Engineer: The target is a DUF2087 domain-containing protein from an unclassified Sphingopyxis.

Target sequence: MVRSGPAALFGRLSTLLRNIAPGTNRNDQVMALIAACISEGVVTKREIIAVTGLLGFKRYHVTQHLDYGVGHDRASGLWRRNRDGSYSLFA

Starting minibinder: MAKKSKKEKELEKKIKKVAKKSKEGRKVAKKLFKVLEKTGLMEEILNLVFGGEIPLNNVEQMRSFIDFLELSSR

Analyst: All structures and effects on binding here are a prediction model's presumably reasonable guesses, not measurements.

Engineer: How does the binder fare with S64M+L71N?

Analyst: That candidate scores below the starting design, which remains the parent. In the binder's fourth helix, S64 rests against target A50 and L54, and L71 against target E47. The mutant has no reliable predicted pose, so its new contacts are unknown, and either mutation could be responsible.

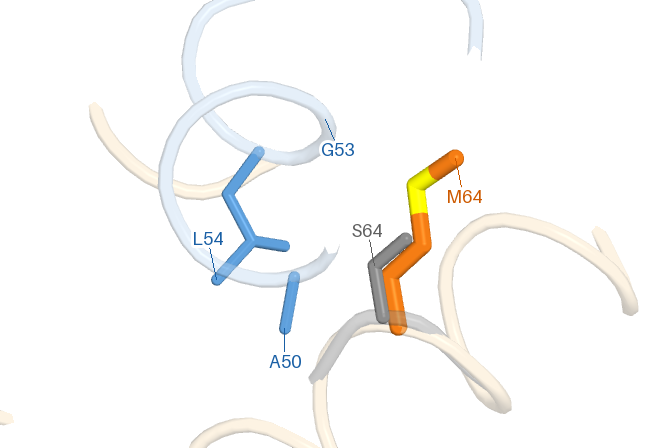
S64M near target A50, G53 and L54, with the old side chain gray, the new one orange and target residues blue. In every panel, a dashed line is a polar contact in that particular model; only those that persist from model to model count as bonds in the text.

Engineer: What about E44W?

Analyst: It is expected to reduce affinity. Binder E44, in the third helix, lies against target A7. The tryptophan version cannot be placed with confidence. A large aromatic ring may be a poor substitute for a flexible acidic side chain here, but that is an inference.

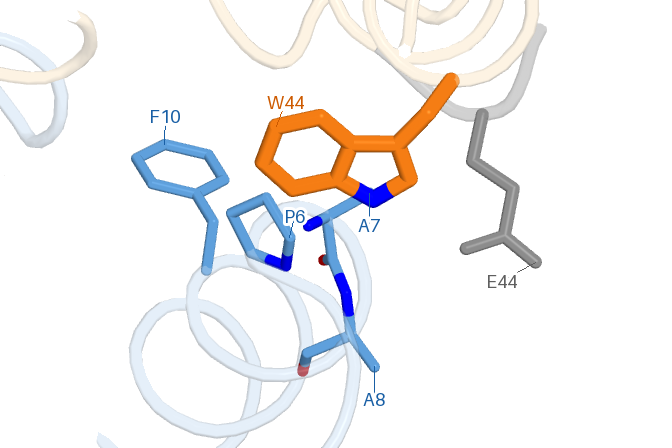
E44W laid onto the parent's pose, with target P6, A7, A8 and F10.

Engineer: And Q61R+E70V?

Analyst: This pair scores below the parent. Both sit in the binder's fourth helix, where Q61 grazes target L54 and E70 forms a salt bridge with target R46. Valine cannot preserve that charge pairing, a plausible cost, though the new pose is uncertain and Q61R may contribute.

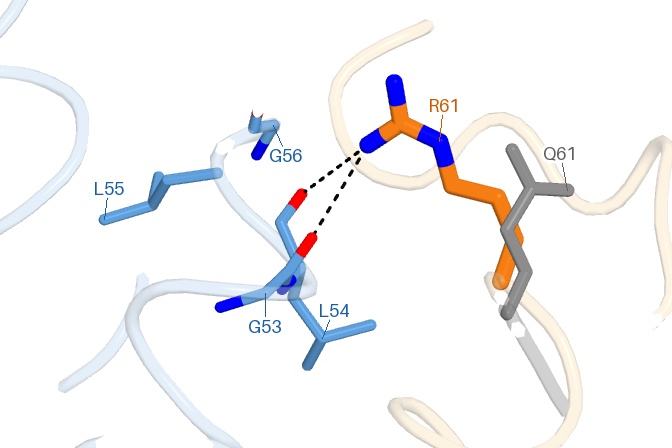
Q61R beside target G53, L54, L55 and G56.

Engineer: What happens with L48V+E70D+R74M?

Analyst: Affinity is expected to fall. Binder L48, in the third helix, covers target A7 and F10, while binder E70 and R74 pair with target R46 and E47, respectively. The mutations shorten the first two side chains and neutralize the third. Without a dependable pose, their effects cannot be separated.

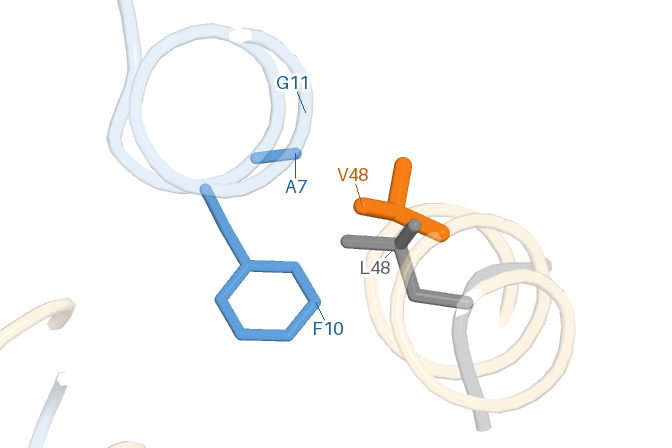
L48V with target A7, F10 and G11.

Engineer: How does L48I+E53K compare?

Analyst: It scores below the parent, with no trustworthy placement. Binder loop residue E53 starts out hydrogen-bonded to target S14 and salt-bridged to target R18, which lysine might repel. Isoleucine also changes the shape presented to target A7 and F10, so either mutation could matter.

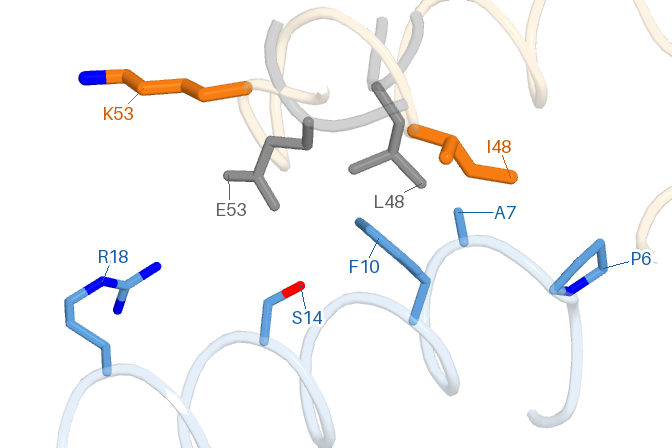
L48I+E53K with target P6, A7, F10, S14 and R18.

Engineer: What does M42I+L48N+F65L do?

Analyst: The combination is expected to reduce affinity. In the parent, binder M42 only brushes target P6, and binder F65 only brushes target L54. Putting polar asparagine where leucine meets the nonpolar target A7 and F10 is a natural suspect, but that mutation is not isolated and the new contacts are unresolved.

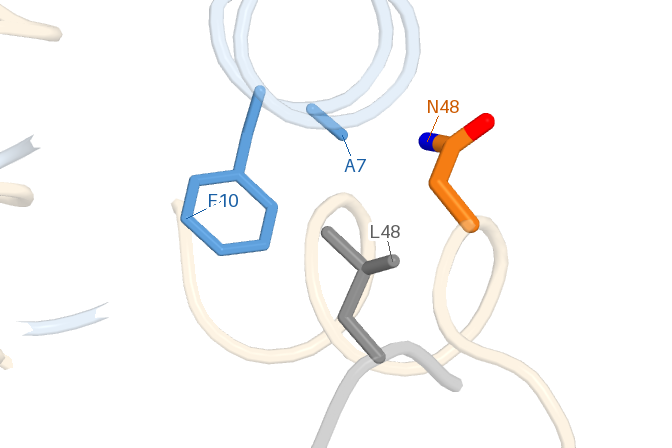
L48N superimposed on the parent's pose, beside target A7 and F10.

Engineer: And I54L by itself?

Analyst: It scores below the parent. Binder I54 reaches from a loop to target F10 and L54. Leucine is the same size and similarly hydrophobic but branches farther from the backbone, so shape may matter here. No reliable pose is available to show how.

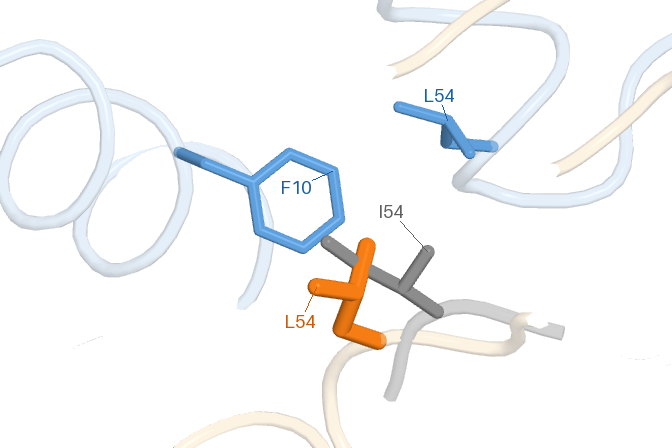
Binder mutation I54L next to target F10 and L54.

Engineer: Where does K31Q+E44D+F68M land?

Analyst: Below the parent, which is still the starting design. Binder K31, in the second helix, has no consistent target contact. Binder E44 meets target A7, and binder F68, in the fourth helix, lies against target P6, F10 and L54. The candidate's placement is uncertain, so the contacts do not identify a cause.

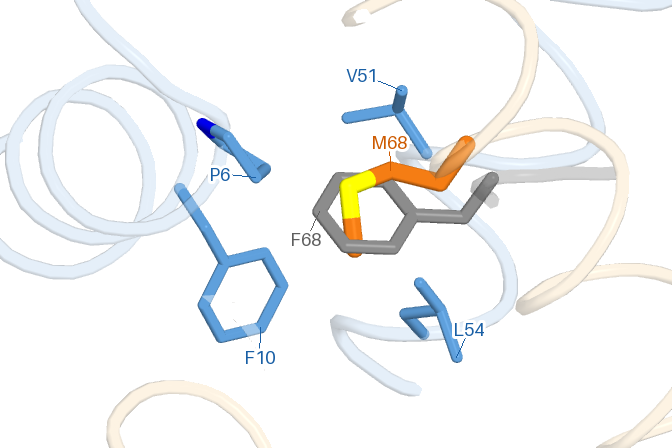
F68M among target P6, F10, V51 and L54.

Engineer: What is the prediction for D67V?

Analyst: It is expected to enhance affinity, and this candidate becomes the parent. Binder D67, in the fourth helix, touches target R46 and A50 and forms a salt bridge with that arginine. Valine gives up the bridge but nestles against target R46, E47 and A50. Elsewhere, binder L41 gains contact with target P6, and binder E44 with target G5 and P6. The alanine and the carbon stems of its charged neighbours seem to offer a surface better served by nonpolar packing than by charge pairing.

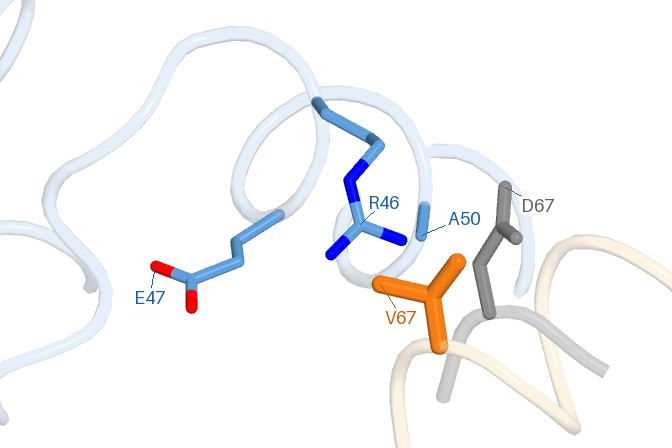
D67V with target R46, E47 and A50.

Engineer: On that parent, what about E44A+E53I?

Analyst: It scores far below, so neither mutation is kept. In this parent, binder E44 lies along target G5, P6 and A7 and hydrogen-bonds to the A7 backbone, while binder E53 leans on target F10. Alanine's side chain cannot make that hydrogen bond. This could explain the drop, but the mutations come together and the new pose is unreliable.

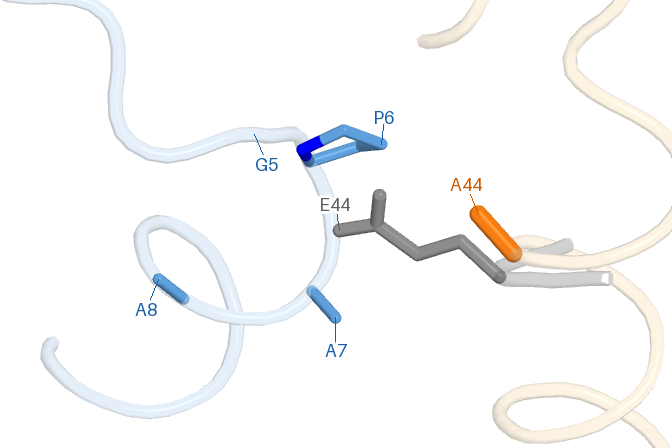
E44A beside target G5, P6, A7 and A8.

Engineer: How about L48M+S64N?

Analyst: This candidate scores above the parent, and both mutations carry forward. Binder L48 contacts target P6, A7 and F10, whereas methionine keeps only P6 and A7. Binder N64 sits against target A50 and L54, as serine does. Methionine's flexible, unbranched chain might fit more comfortably, but the contacts do not explain the gain, and neither mutation can take the credit alone.

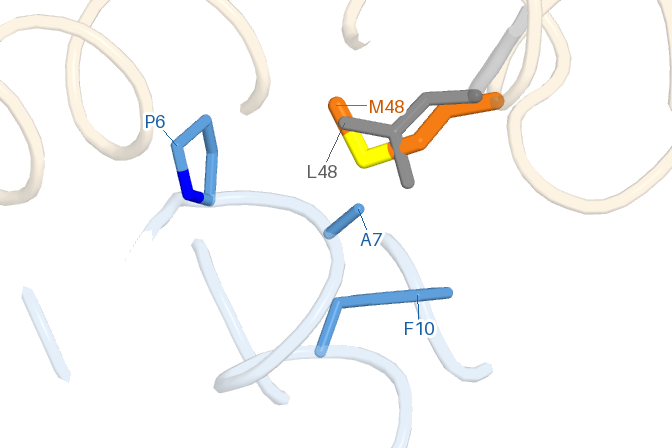
L48M with target P6, A7 and F10.

Engineer: What comes of E44Y+M48R+F65M?

Analyst: It is expected to reduce affinity sharply. Binder Y44 still touches target A7 but loses the backbone hydrogen bond and the contacts with target G5 and P6. Binder R48 makes no lasting contact where methionine covers target P6 and A7. Binder M65 stays against target L54, as phenylalanine does, while binder F68 loses target L9. The likeliest reading is that the third helix loses much of its hold around target P6, though each mutation's share is unknown.

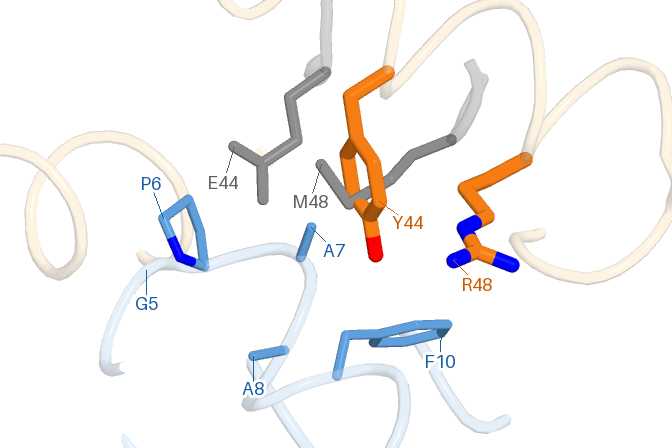
E44Y+M48R with target G5, P6, A7, A8 and F10.

Engineer: And V67S?

Analyst: That scores far below the parent. Binder S67 makes a hydrogen bond to target R46, but valine's packing against target R46, E47 and A50 is gone. Aspartate and serine both offer the arginine a polar partner and both trail valine, which supports the inference that this position needs nonpolar bulk.

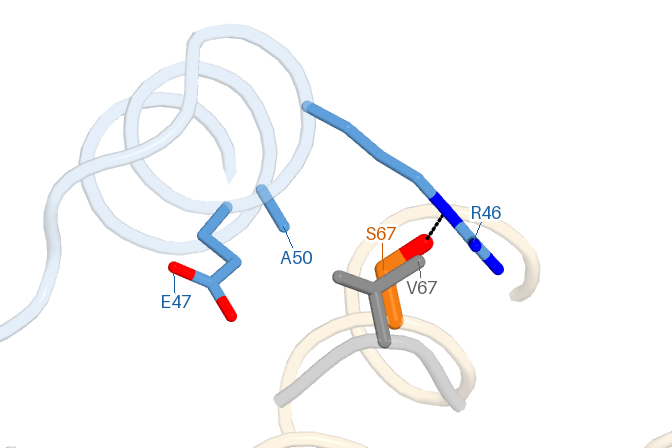
V67S beside target R46, E47 and A50.

Engineer: What does Q61N change?

Analyst: Predicted affinity stays about level, and the parent is retained. Binder Q61 skims target L54, and asparagine skims both that residue and target G53. Binder E53 gains packing against target F10, while binder F68 trades target L9 for V51. Swapping one amide for another at the rim of the interface seems to matter little.

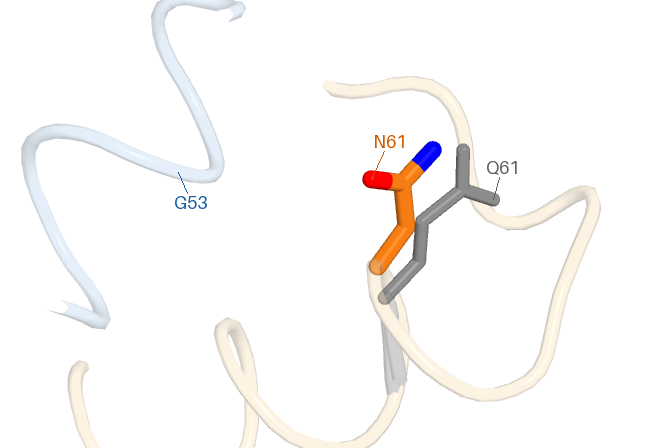
Q61N near target G53.

Engineer: How does E10K+F68L+S72V fare?

Analyst: It is expected to enhance affinity and becomes the parent. Binder position 10, in the first helix, has no stable target contact before or after. Binder L68 keeps phenylalanine's contacts with target P6, F10 and L54 but not L9, and binder V72, like serine, meets target P6. Binder L69 now reaches that proline too, while binder F65 loses target L54 and binder V67 loses target R46. A more hydrophobic setting for the proline ring may help, but no single mutation is isolated.

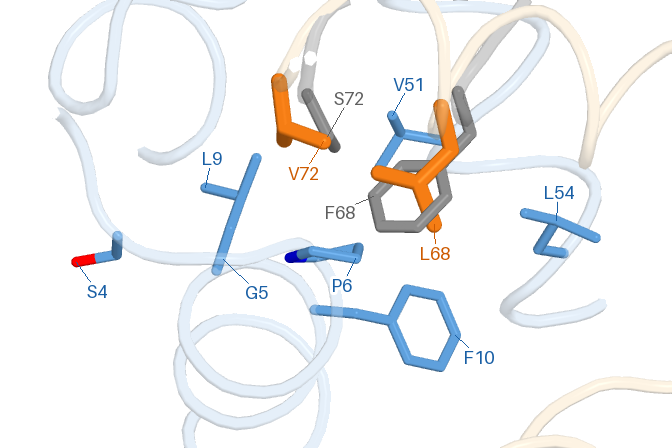
F68L+S72V with target S4, G5, P6, L9, F10, V51 and L54.

Engineer: What about N64W?

Analyst: It scores below the parent, so asparagine stays. Binder W64 retains the contacts with target A50 and L54 and adds target G53, and binder V72 picks up target G5. The added contacts do not account for the decline. Perhaps the site accommodates a large side chain poorly, which would also fit the earlier candidate containing S64M.

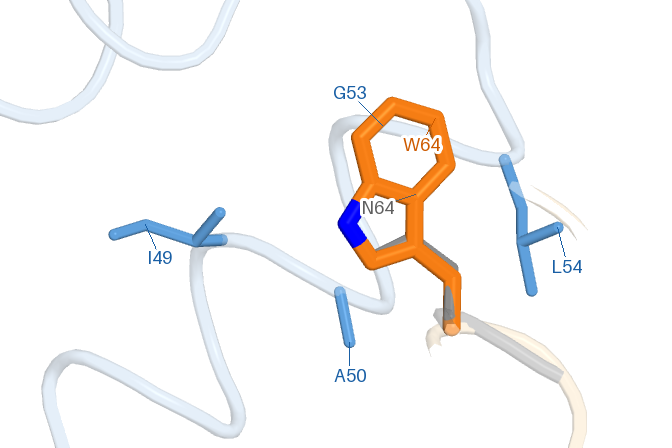
N64W with target I49, A50, G53 and L54.

Engineer: And E53I on its own?

Analyst: This candidate scores above the parent and replaces it. Binder E53 now makes only glancing contact with target F10, whereas isoleucine settles against it, and binder V67 regains target R46. A hydrophobic side chain plausibly suits that aromatic ring better than a carboxylate does. The result also points to E44A as the likely liability in E44A+E53I, although the parents differ.

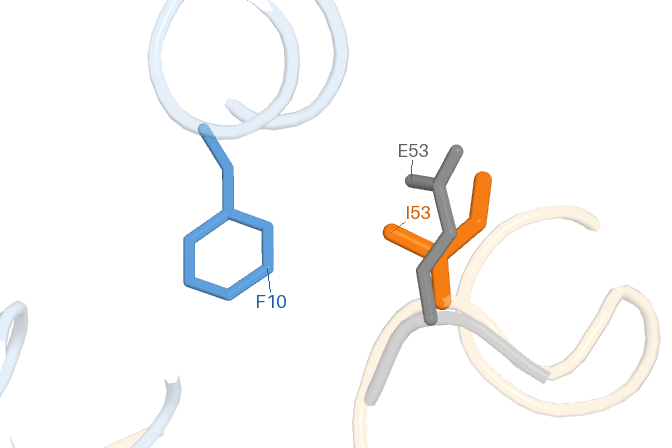
E53I beside target F10.

Engineer: Which design is best overall?

Analyst: The one carrying E10K+L48M+E53I+S64N+D67V+F68L+S72V. It scores far above the starting design, and its interface is predicted with confidence.

Final sequence: MAKKSKKEKKLEKKIKKVAKKSKEGRKVAKKLFKVLEKTGLMEEILNMVFGGIIPLNNVEQMRNFIVLLELVSR

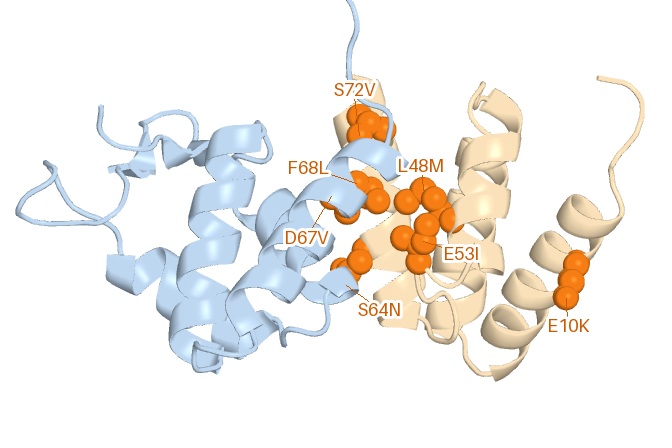
The whole final complex, with the target pale blue, the binder pale orange and side chains that differ from the start as orange spheres.

Engineer: So what does this target want from a binder?

Analyst: The predictions favor nonpolar cover over target P6, A7, F10, A50 and L54. Binder L41, M48, L68, L69 and V72 surround the proline, binder I53 and I54 meet target F10, and binder V67 lies against target R46, E47 and A50. The clearest evidence, from single mutations, supports beta-branched hydrophobic side chains at binder positions 53, 54 and 67.

They also favor keeping certain polar residues. Binder E44 hydrogen-bonds to the backbone of target A7, and binder E70 and R74 form salt bridges with target R46 and E47. Every candidate replacing one of these scores lower, though E70 and R74 change only alongside other mutations. At binder position 64, a compact side chain such as asparagine appears to suit target A50 and L54.

On the binder, the predictions argue against tryptophan at 44 or 64, leucine at 54, and serine or aspartate at 67, and more tentatively against polar or charged residues at 48. An extra contact or hydrogen bond does not by itself raise predicted affinity, especially when it comes at the cost of nonpolar packing.